# Fitting a minibinder to a ClbS/DfsB family protein

A glycine, the one residue with no side chain, sits on a helix of our target and leaves the backbone open to approach, with arginines, leucines and an acidic loop nearby. What should a binder place against such a surface?

The target is a ClbS/DfsB family four-helix bundle protein from Chloroflexota: MTLSKAQLVSELKQENANWQALLNDIGEVNMTQPEVAGGWSIKDIVVHLTEWRRRTVKRIQALRNPEVDLTPHWPKELQEDDEINAWFYEANQDRPLADVLSDSREVIEQLIVAVDALSDDNLQDPRLVGLLDEGEQLNGAFFFGHFHDEHEADMQAWLDKVRNKS

We start from this 73-residue minibinder: PPEGLTKDELIQIGYGLFQYLYAYADQQPSREKELKKAAFALFKKVLAAVEDNDLKTARDTLDEFVAYIREVQ

Predicted starting complex, target first:
Amino acid sequence: MTLSKAQLVSELKQENANWQALLNDIGEVNMTQPEVAGGWSIKDIVVHLTEWRRRTVKRIQALRNPEVDLTPHWPKELQEDDEINAWFYEANQDRPLADVLSDSREVIEQLIVAVDALSDDNLQDPRLVGLLDEGEQLNGAFFFGHFHDEHEADMQAWLDKVRNKS
Amino acid sequence: PPEGLTKDELIQIGYGLFQYLYAYADQQPSREKELKKAAFALFKKVLAAVEDNDLKTARDTLDEFVAYIREVQ
């Protein structure tokens, strides 16, 4: 890992700026239609990413404070990511879009603050290594979640579709 | 591994096993990606169990990690 904490924070801020621009381009009127990705809407993708970013915030905070409660905020019997993701989806179906978008912005800001608070020693902590998959690096895109490799293409395709319909 | 290990001790043992398997994988070009994926997966499982305060599962996962290392060598 040769990326400095300052570079990491800068990359994460750029990820957020690009993310906000994408959401603005889609437009709120186009965020609740299902079938963007496997029956999910843009709103559902935002919920999904927000809940995993919230988890990452707690994991990062725990590197500096052992009193941080890392108990998952989903039922303990859910063991597989697909089960957890389905639970997030169901738990958030009735949330207004405005609240989902506000929560997303707040959680991303918390993520930036949490990363900015890390020391150089924290960036070498085995618990951060354990967040990686083979071939991944601790960079701004990583802390932003699996947006680029799992969701970006579907969201861009939806944007293209919405533009063609109007 | 013995009962009574702390969360930190479980993490350090898991990380040691991760580093060992990762280094072994570097010397196995035909299996490098497979072995590194397994190293990350097993270490993640240890960390997840520790996060859940499930120290029994963390210990069982360390045993699984050791068994995997023995099997692939």

Every structure and every verdict on binding here comes from computation, not measurement.

At the outset, the binder's first helix lays Ile11, Tyr15 and Phe18 against the target stretch from Pro126 to Val129. Its second helix runs from target Glu134, across Gly130, to Arg55 and Arg59. Each candidate carries replacements in the parent sequence, meaning the best binder so far.

## Candidate 1

Problem: Is the binder with arginine in place of Lys37 predicted to hold the target more tightly than the parent sequence?

Solution: No, predicted binding is essentially unchanged. Lys37, on the second helix, already rests against target Glu134. Arginine keeps that contact and adds a salt bridge, which may be worth little when water competes for both charges. Lysine stays.

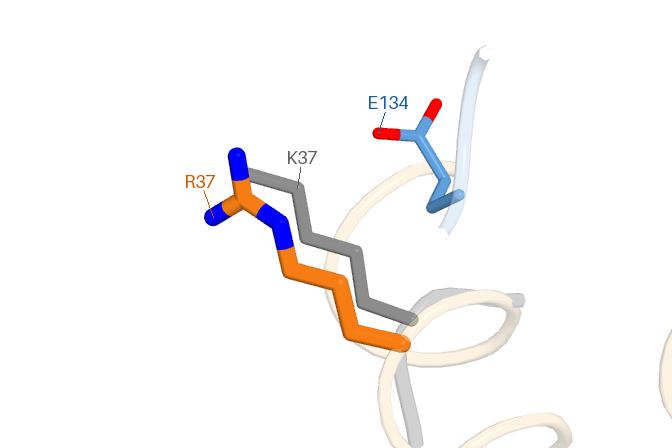
Arginine in place of Lys37 beside target Glu134, with the old side chain gray, the new one orange and the target blue. These views use one predicted model apiece and draw its polar contacts as dashes; some don't hold up in repeat predictions, and the text doesn't count them.

## Candidate 2

Problem: Would you expect asparagine in place of Lys36, with tyrosine in place of Phe40, to destabilise the complex?

Solution: Yes, the modelled complex is destabilised. On the second helix, Phe40 lies along target Leu132, Asp133 and Glu134, while Lys36 grazes Glu134. Neither new residue keeps a steady contact, and the binder sits differently. Either replacement could be responsible, and both are dropped.

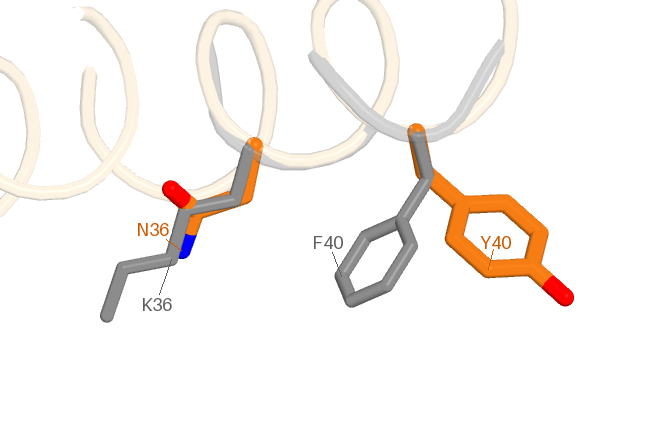
Asparagine in place of Lys36 and tyrosine in place of Phe40, with the old binder laid onto the new pose.

## Candidate 3

Problem: Weaker or stronger: the binder with asparagine in place of Phe40?

Solution: Stronger, by prediction. Asparagine still meets target Asp133 and Glu134, and it hydrogen-bonds to the backbone of Leu132. A compact polar group plausibly suits this acidic loop. The gain comes even though binder Tyr15 and Phe18 leave target Val129, and binder Lys44 loses its hydrogen bond to target Gly130. This becomes the parent sequence.

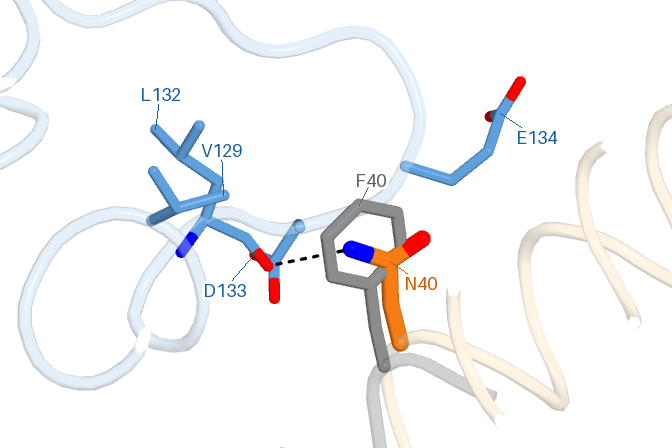
Asparagine in place of Phe40, with target Val129, Leu132, Asp133 and Glu134.

## Candidate 4

Problem: Does tryptophan in place of Ile11, with leucine in place of Gln12, tighten predicted binding?

Solution: No; predicted binding is far weaker. In the parent sequence, Ile11 leans on target Arg127 and Gln12 brushes target Pro126. The candidate cannot be placed reliably on the target. Tryptophan may be too bulky, but its effect is not isolated. We keep neither.

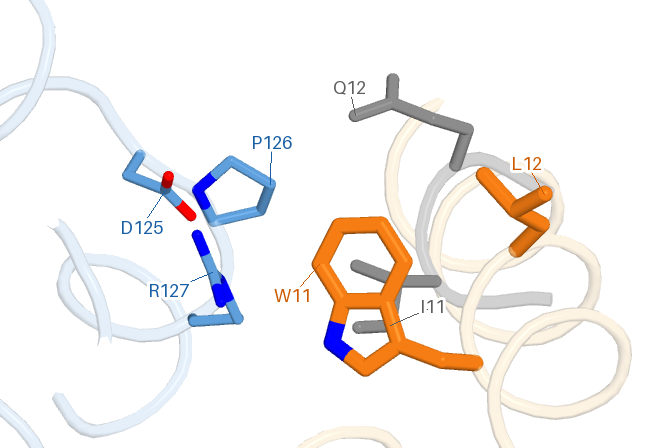
Tryptophan in place of Ile11 and leucine in place of Gln12, with target Asp125, Pro126 and Arg127.

## Candidate 5

Problem: Should tyrosine in place of Phe43 destabilise the complex?

Solution: Yes, computed stability falls. Phe43, on the second helix, covers target Pro126 and Gly130. Tyrosine does the same and adds a hydrogen bond to the Pro126 backbone, so the contacts do not explain the loss. Perhaps stripping water from the hydroxyl costs more than the bond repays. Phenylalanine stays.

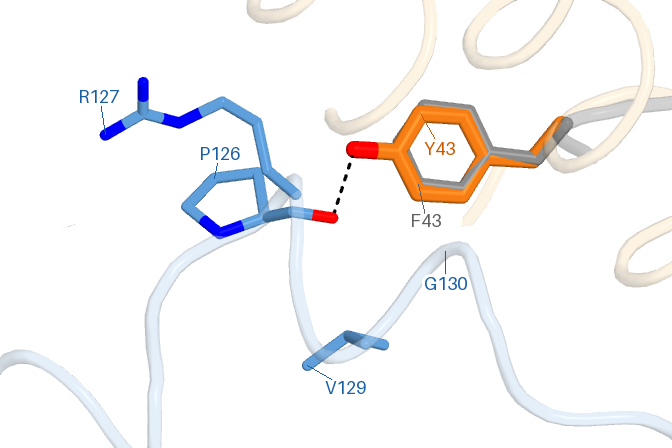
Tyrosine in place of Phe43, with target Pro126, Arg127, Val129 and Gly130.

## Candidate 6

Problem: Weaker or stronger: leucine in place of Tyr15, together with arginine in place of Asn40?

Solution: Much weaker, as modelled. The pair removes both the ring against target Pro126 and the amide bonded to target Leu132, and no dependable arrangement of the complex emerges. With both helices altered, we cannot assign the blame. The parent sequence stands.

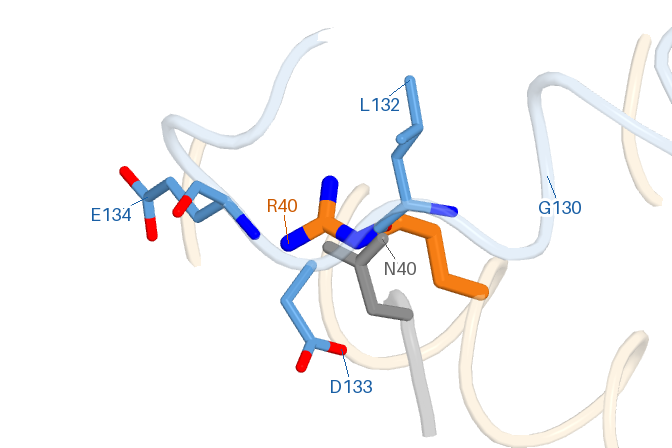
Arginine in place of Asn40, with target Gly130, Leu132, Asp133 and Glu134.

## Candidate 7

Problem: With histidine in place of Lys37, does the modelled binder hold on more tightly?

Solution: No, predicted binding is about the same. Lys37 now only skims target Glu134, and so does histidine. Together with the arginine result, this suggests a peripheral position. The replacement is not kept.

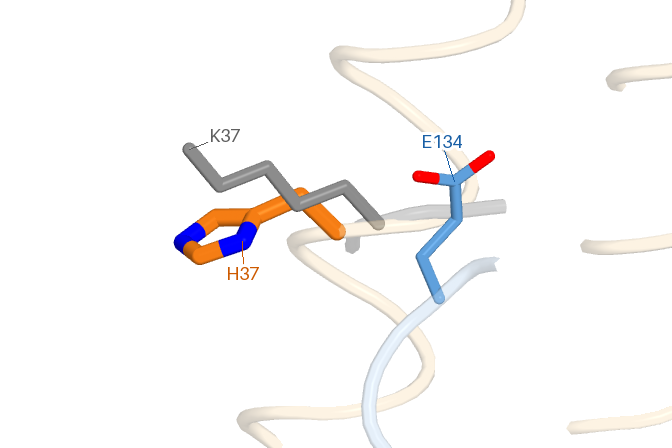
Histidine in place of Lys37, with target Glu134.

## Candidate 8

Problem: Would you expect histidine in place of Asn40 to destabilise the complex?

Solution: No, stability is expected to stay about level. Histidine preserves the hydrogen bond to the backbone of target Leu132 and lies against Leu132, Asp133 and Glu134. Both side chains offer an NH donor, which may be why they serve equally here. Asparagine remains.

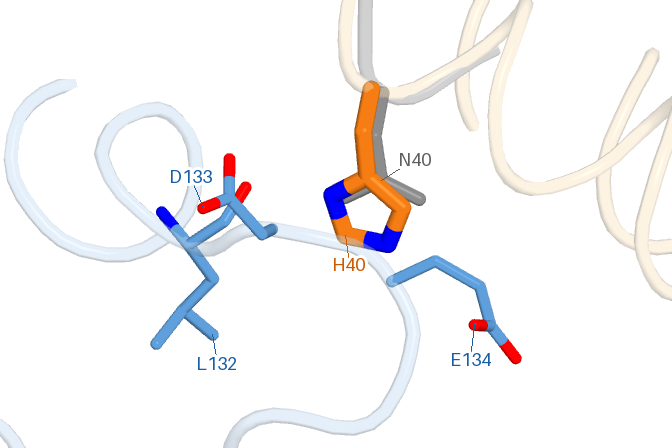
Histidine in place of Asn40, with target Leu132, Asp133 and Glu134.

## Candidate 9

Problem: Weaker or stronger: the binder with serine in place of Glu51?

Solution: Far weaker, by prediction. Glu51, on the second helix, forms salt bridges with target Arg55 and Arg59. Serine manages only a hydrogen bond to Arg55. Short and neutral, it presumably lacks the reach and charge to satisfy the arginine pair. Glutamate stays.

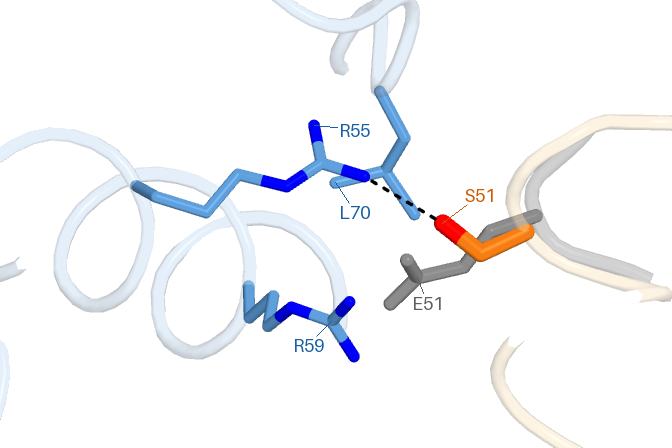
Serine in place of Glu51, with target Arg55, Arg59 and Leu70.

## Candidate 10

Problem: Does alanine in place of Glu51, with leucine in place of Asp52, give a tighter modelled complex?

Solution: No; computed binding is weaker. Alanine touches target Leu70, and leucine settles on target Pro72, which aspartate hardly reaches. But the salt bridges to the arginines disappear, binder Asn40 loses contact with target Asp133 and Glu134, and binder Glu32 approaches the like-charged Glu134. The nonpolar contacts may partly offset these losses. Both replacements are dropped.

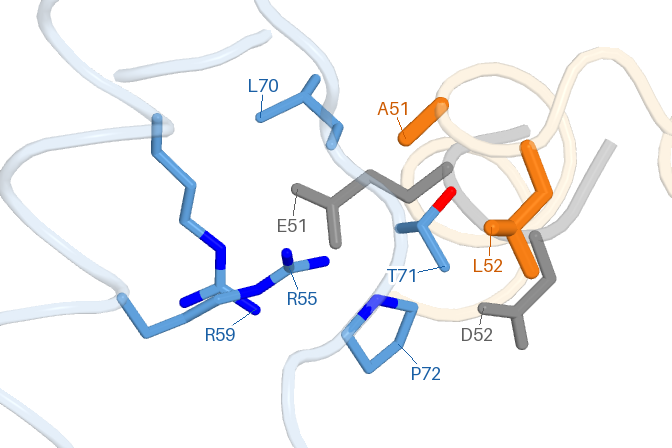
Alanine in place of Glu51 and leucine in place of Asp52, with target Arg55, Arg59, Leu70 and Pro72.

## Candidate 11

Problem: Is glutamate in place of Lys36 likely to destabilise the complex?

Solution: Yes, the complex is predicted to be less stable. Either side chain makes only glancing contact with target Glu134. Charges act at a distance, however, so turning positive to negative beside an acidic loop could account for the loss. Lysine stays.

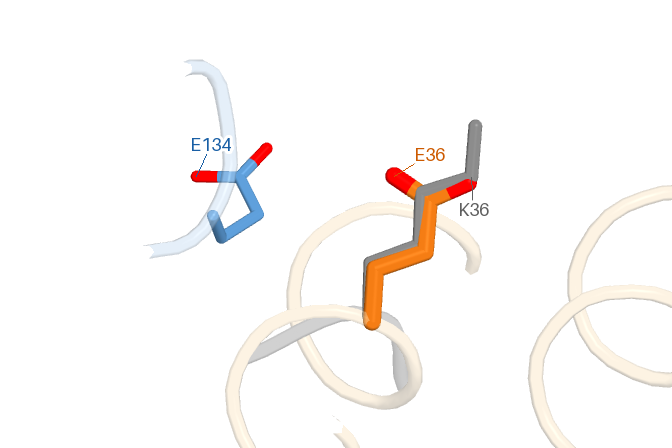
Glutamate in place of Lys36, with target Glu134.

## Candidate 12

Problem: Weaker or stronger: isoleucine in place of Leu47, together with arginine in place of Asp52?

Solution: Stronger, as computed. On the second helix, isoleucine keeps leucine's contacts with target Arg127 and Gly130 and adds Leu131. Arginine, much longer than aspartate, lies on target Pro72 and hydrogen-bonds to Gln79. Better nonpolar fit, longer reach or both may be responsible.

Elsewhere, binder Lys36 meets target Glu134, and binder Glu32 comes near that same negative charge. Binder Asn40 loses its hold on the loop, backbone hydrogen bond included, so that bond appears dispensable here. Both replacements enter the parent sequence.

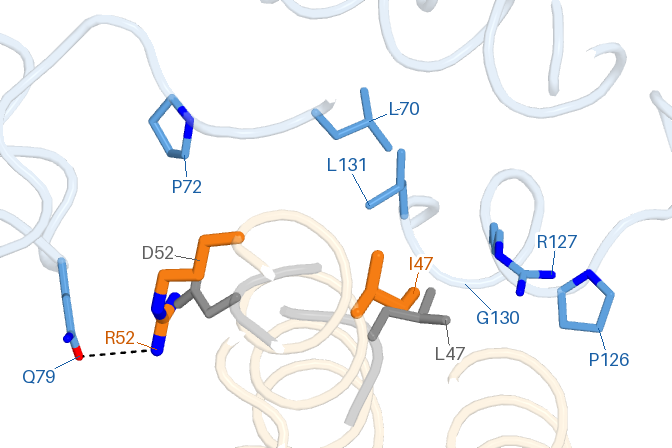
Isoleucine in place of Leu47 and arginine in place of Asp52, with target Pro72, Gln79, Arg127, Gly130 and Leu131.

## Candidate 13

Problem: Is binding predicted to tighten with methionine in place of Phe43 and tyrosine in place of Lys44?

Solution: No; it is predicted to be far weaker. Phe43 covers target Pro126 and Gly130, while Lys44 touches target Leu131 and forms a salt bridge with Asp133. The candidate has no trustworthy placement. Losing the flat ring, the positive charge or both could explain this, and neither replacement is kept.

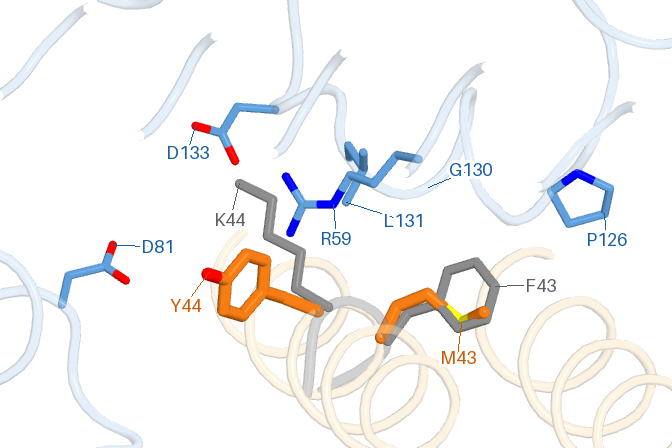
Methionine in place of Phe43 and tyrosine in place of Lys44, laid onto the earlier design's pose, with target Pro126, Gly130, Leu131 and Asp133.

## Candidate 14

Problem: Would you expect leucine in place of Ile11 to destabilise the complex?

Solution: Yes, modelled stability drops. Leucine still meets target Arg127, but binder Ile47 no longer does. The branching at position 11 may determine whether both helices can fit around that arginine. Isoleucine stays.

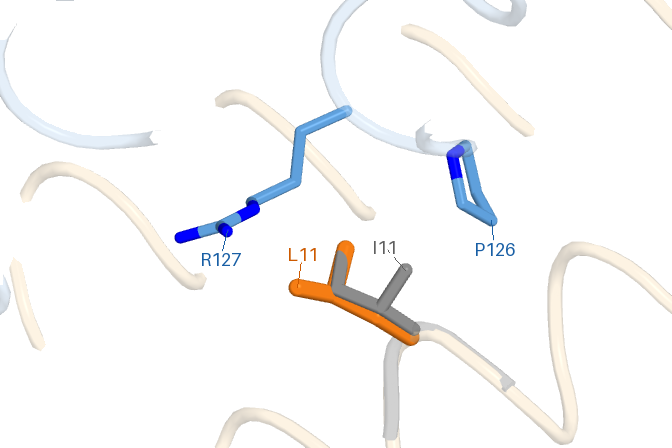
Leucine in place of Ile11, with target Pro126 and Arg127.

## Candidate 15

Problem: Weaker or stronger: serine in place of Glu51, now that the binder carries Ile47 and Arg52?

Solution: Again far weaker, by prediction. The salt bridges to target Arg55 and Arg59 vanish, and serine scarcely reaches these residues or Leu70. The binder shifts, separating its Ile47 from target Leu131 and its Lys36 from target Glu134. Glu51 thus seems to position the whole helix, and we retain it.

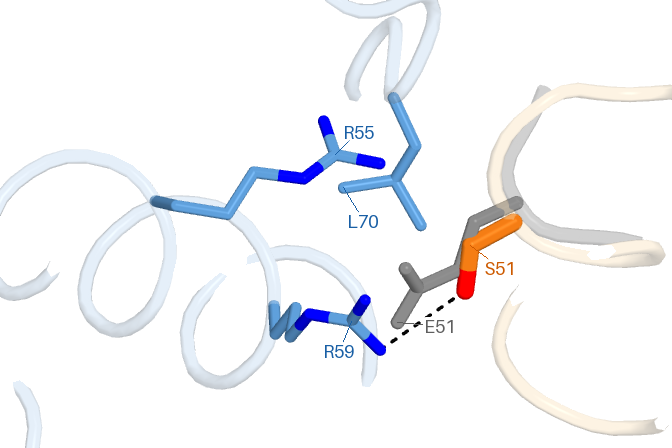
Serine in place of Glu51, with target Arg55, Arg59 and Leu70.

## Candidate 16

Problem: Does glutamine in place of Ile47 make the modelled binder grip more tightly?

Solution: No; predicted binding is much weaker. Glutamine stays against target Arg127 and hydrogen-bonds to its backbone, but gives up Gly130 and Leu131. Binder Lys44 also gains a hydrogen bond to the backbone of target Leu131. These polar links apparently cannot substitute for a close nonpolar fit, and isoleucine remains.

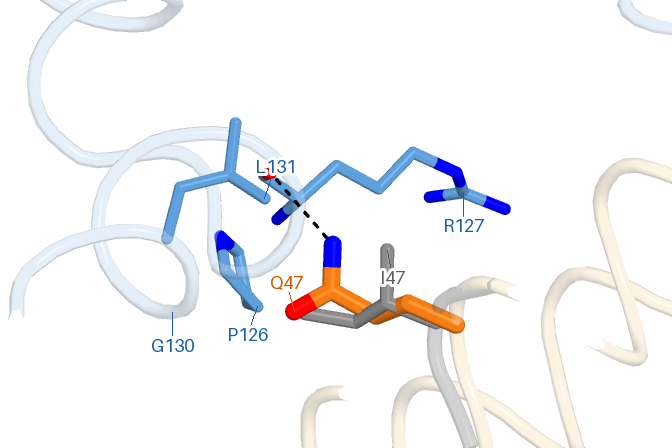
Glutamine in place of Ile47, with target Pro126, Arg127, Gly130 and Leu131.

## Candidate 17

Problem: Should lysine in place of Gln12 destabilise the complex?

Solution: No, computed stability hardly moves. Gln12 only grazes target Pro126, and lysine finds no lasting partner, so there seems little to lose or gain. The parent sequence is unchanged.

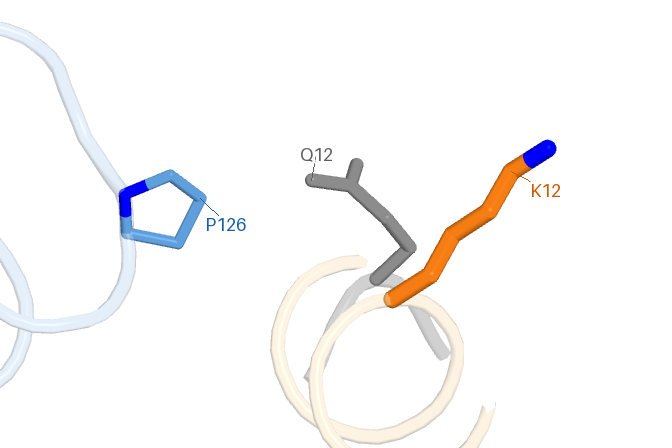
Lysine in place of Gln12, with target Pro126.

## Candidate 18

Problem: Weaker or stronger: aspartate in place of Tyr15, together with isoleucine in place of Lys36?

Solution: Much weaker, as modelled. Aspartate still touches target Pro126, but offers that nonpolar ring a charge where tyrosine offers an aromatic face. Isoleucine still touches target Glu134, but cannot form the salt bridge that Lys36 now makes. Either mismatch could matter, and both replacements are dropped.

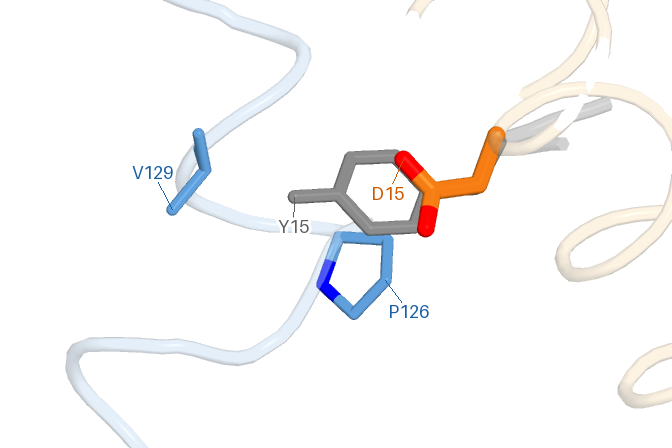
Aspartate in place of Tyr15, with target Pro126 and Val129.

## Candidate 19

Problem: Does phenylalanine in place of Asn40, with aspartate in place of Arg52, tighten predicted binding?

Solution: No; predicted binding is weaker. Phenylalanine lies against target Leu132, Asp133 and Glu134, which asparagine now only brushes, and binder Tyr15, Phe18 and Phe43 gain contact with target Val129. However, aspartate loses target Pro72 and Gln79, while binder Lys36 and Lys44 cease to rest on target Glu134 and Leu131, respectively. We cannot separate the two effects, and the parent sequence stands.

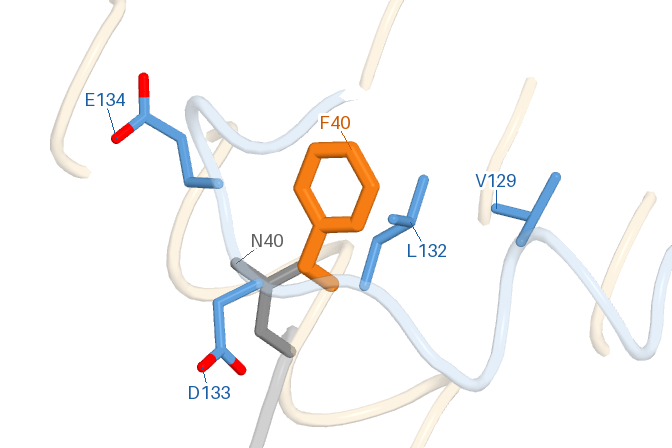
Phenylalanine in place of Asn40, with target Val129, Leu132, Asp133 and Glu134.

## What does this target want?

The best design is candidate 12, carrying asparagine in place of Phe40, isoleucine in place of Leu47 and arginine in place of Asp52. Its interface is confidently modelled, and it is predicted to bind far better than the starting design.

Its sequence is: PPEGLTKDELIQIGYGLFQYLYAYADQQPSREKELKKAANALFKKVIAAVERNDLKTARDTLDEFVAYIREVQ

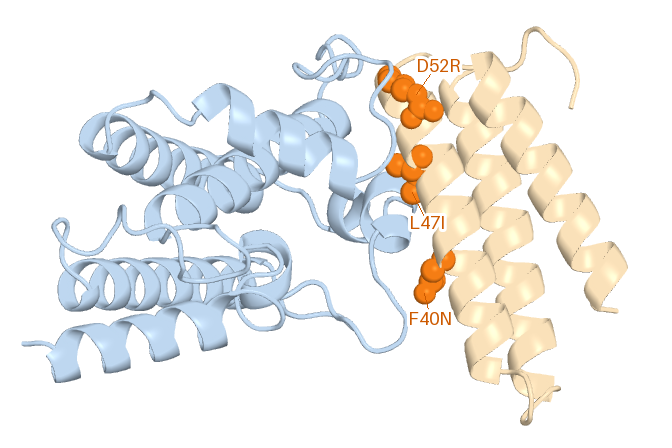
The whole final complex, with the target pale blue, the binder pale orange and the side chains that differ from the start as orange spheres.

The predictions favor a nonpolar centre over the target's glycine-bearing helix: binder Phe43 and Ile47 against Gly130, binder Ile11 against Arg127 and, less certainly, binder Tyr15 against Pro126.

Around that centre they favor complementary charges. The clearest case is binder Glu51, bridging target Arg55 and Arg59. Binder Lys36, Lys44 and Asp8 pair with target Glu134, Asp133 and Arg127, respectively, although Asp8 is never varied. Binder position 40 does well with asparagine or histidine. Binder Arg52 extends the interface to target Pro72 and Gln79, though its benefit is seen only alongside Ile47. Binder positions 12 and 37 tolerate the polar replacements tried.

The predictions argue against removing the binder's charge at 51, placing an acid at 36, adding polar groups at 43 or 47, or changing the branching at 11. An added hydrogen bond or salt bridge does not by itself ensure better predicted binding.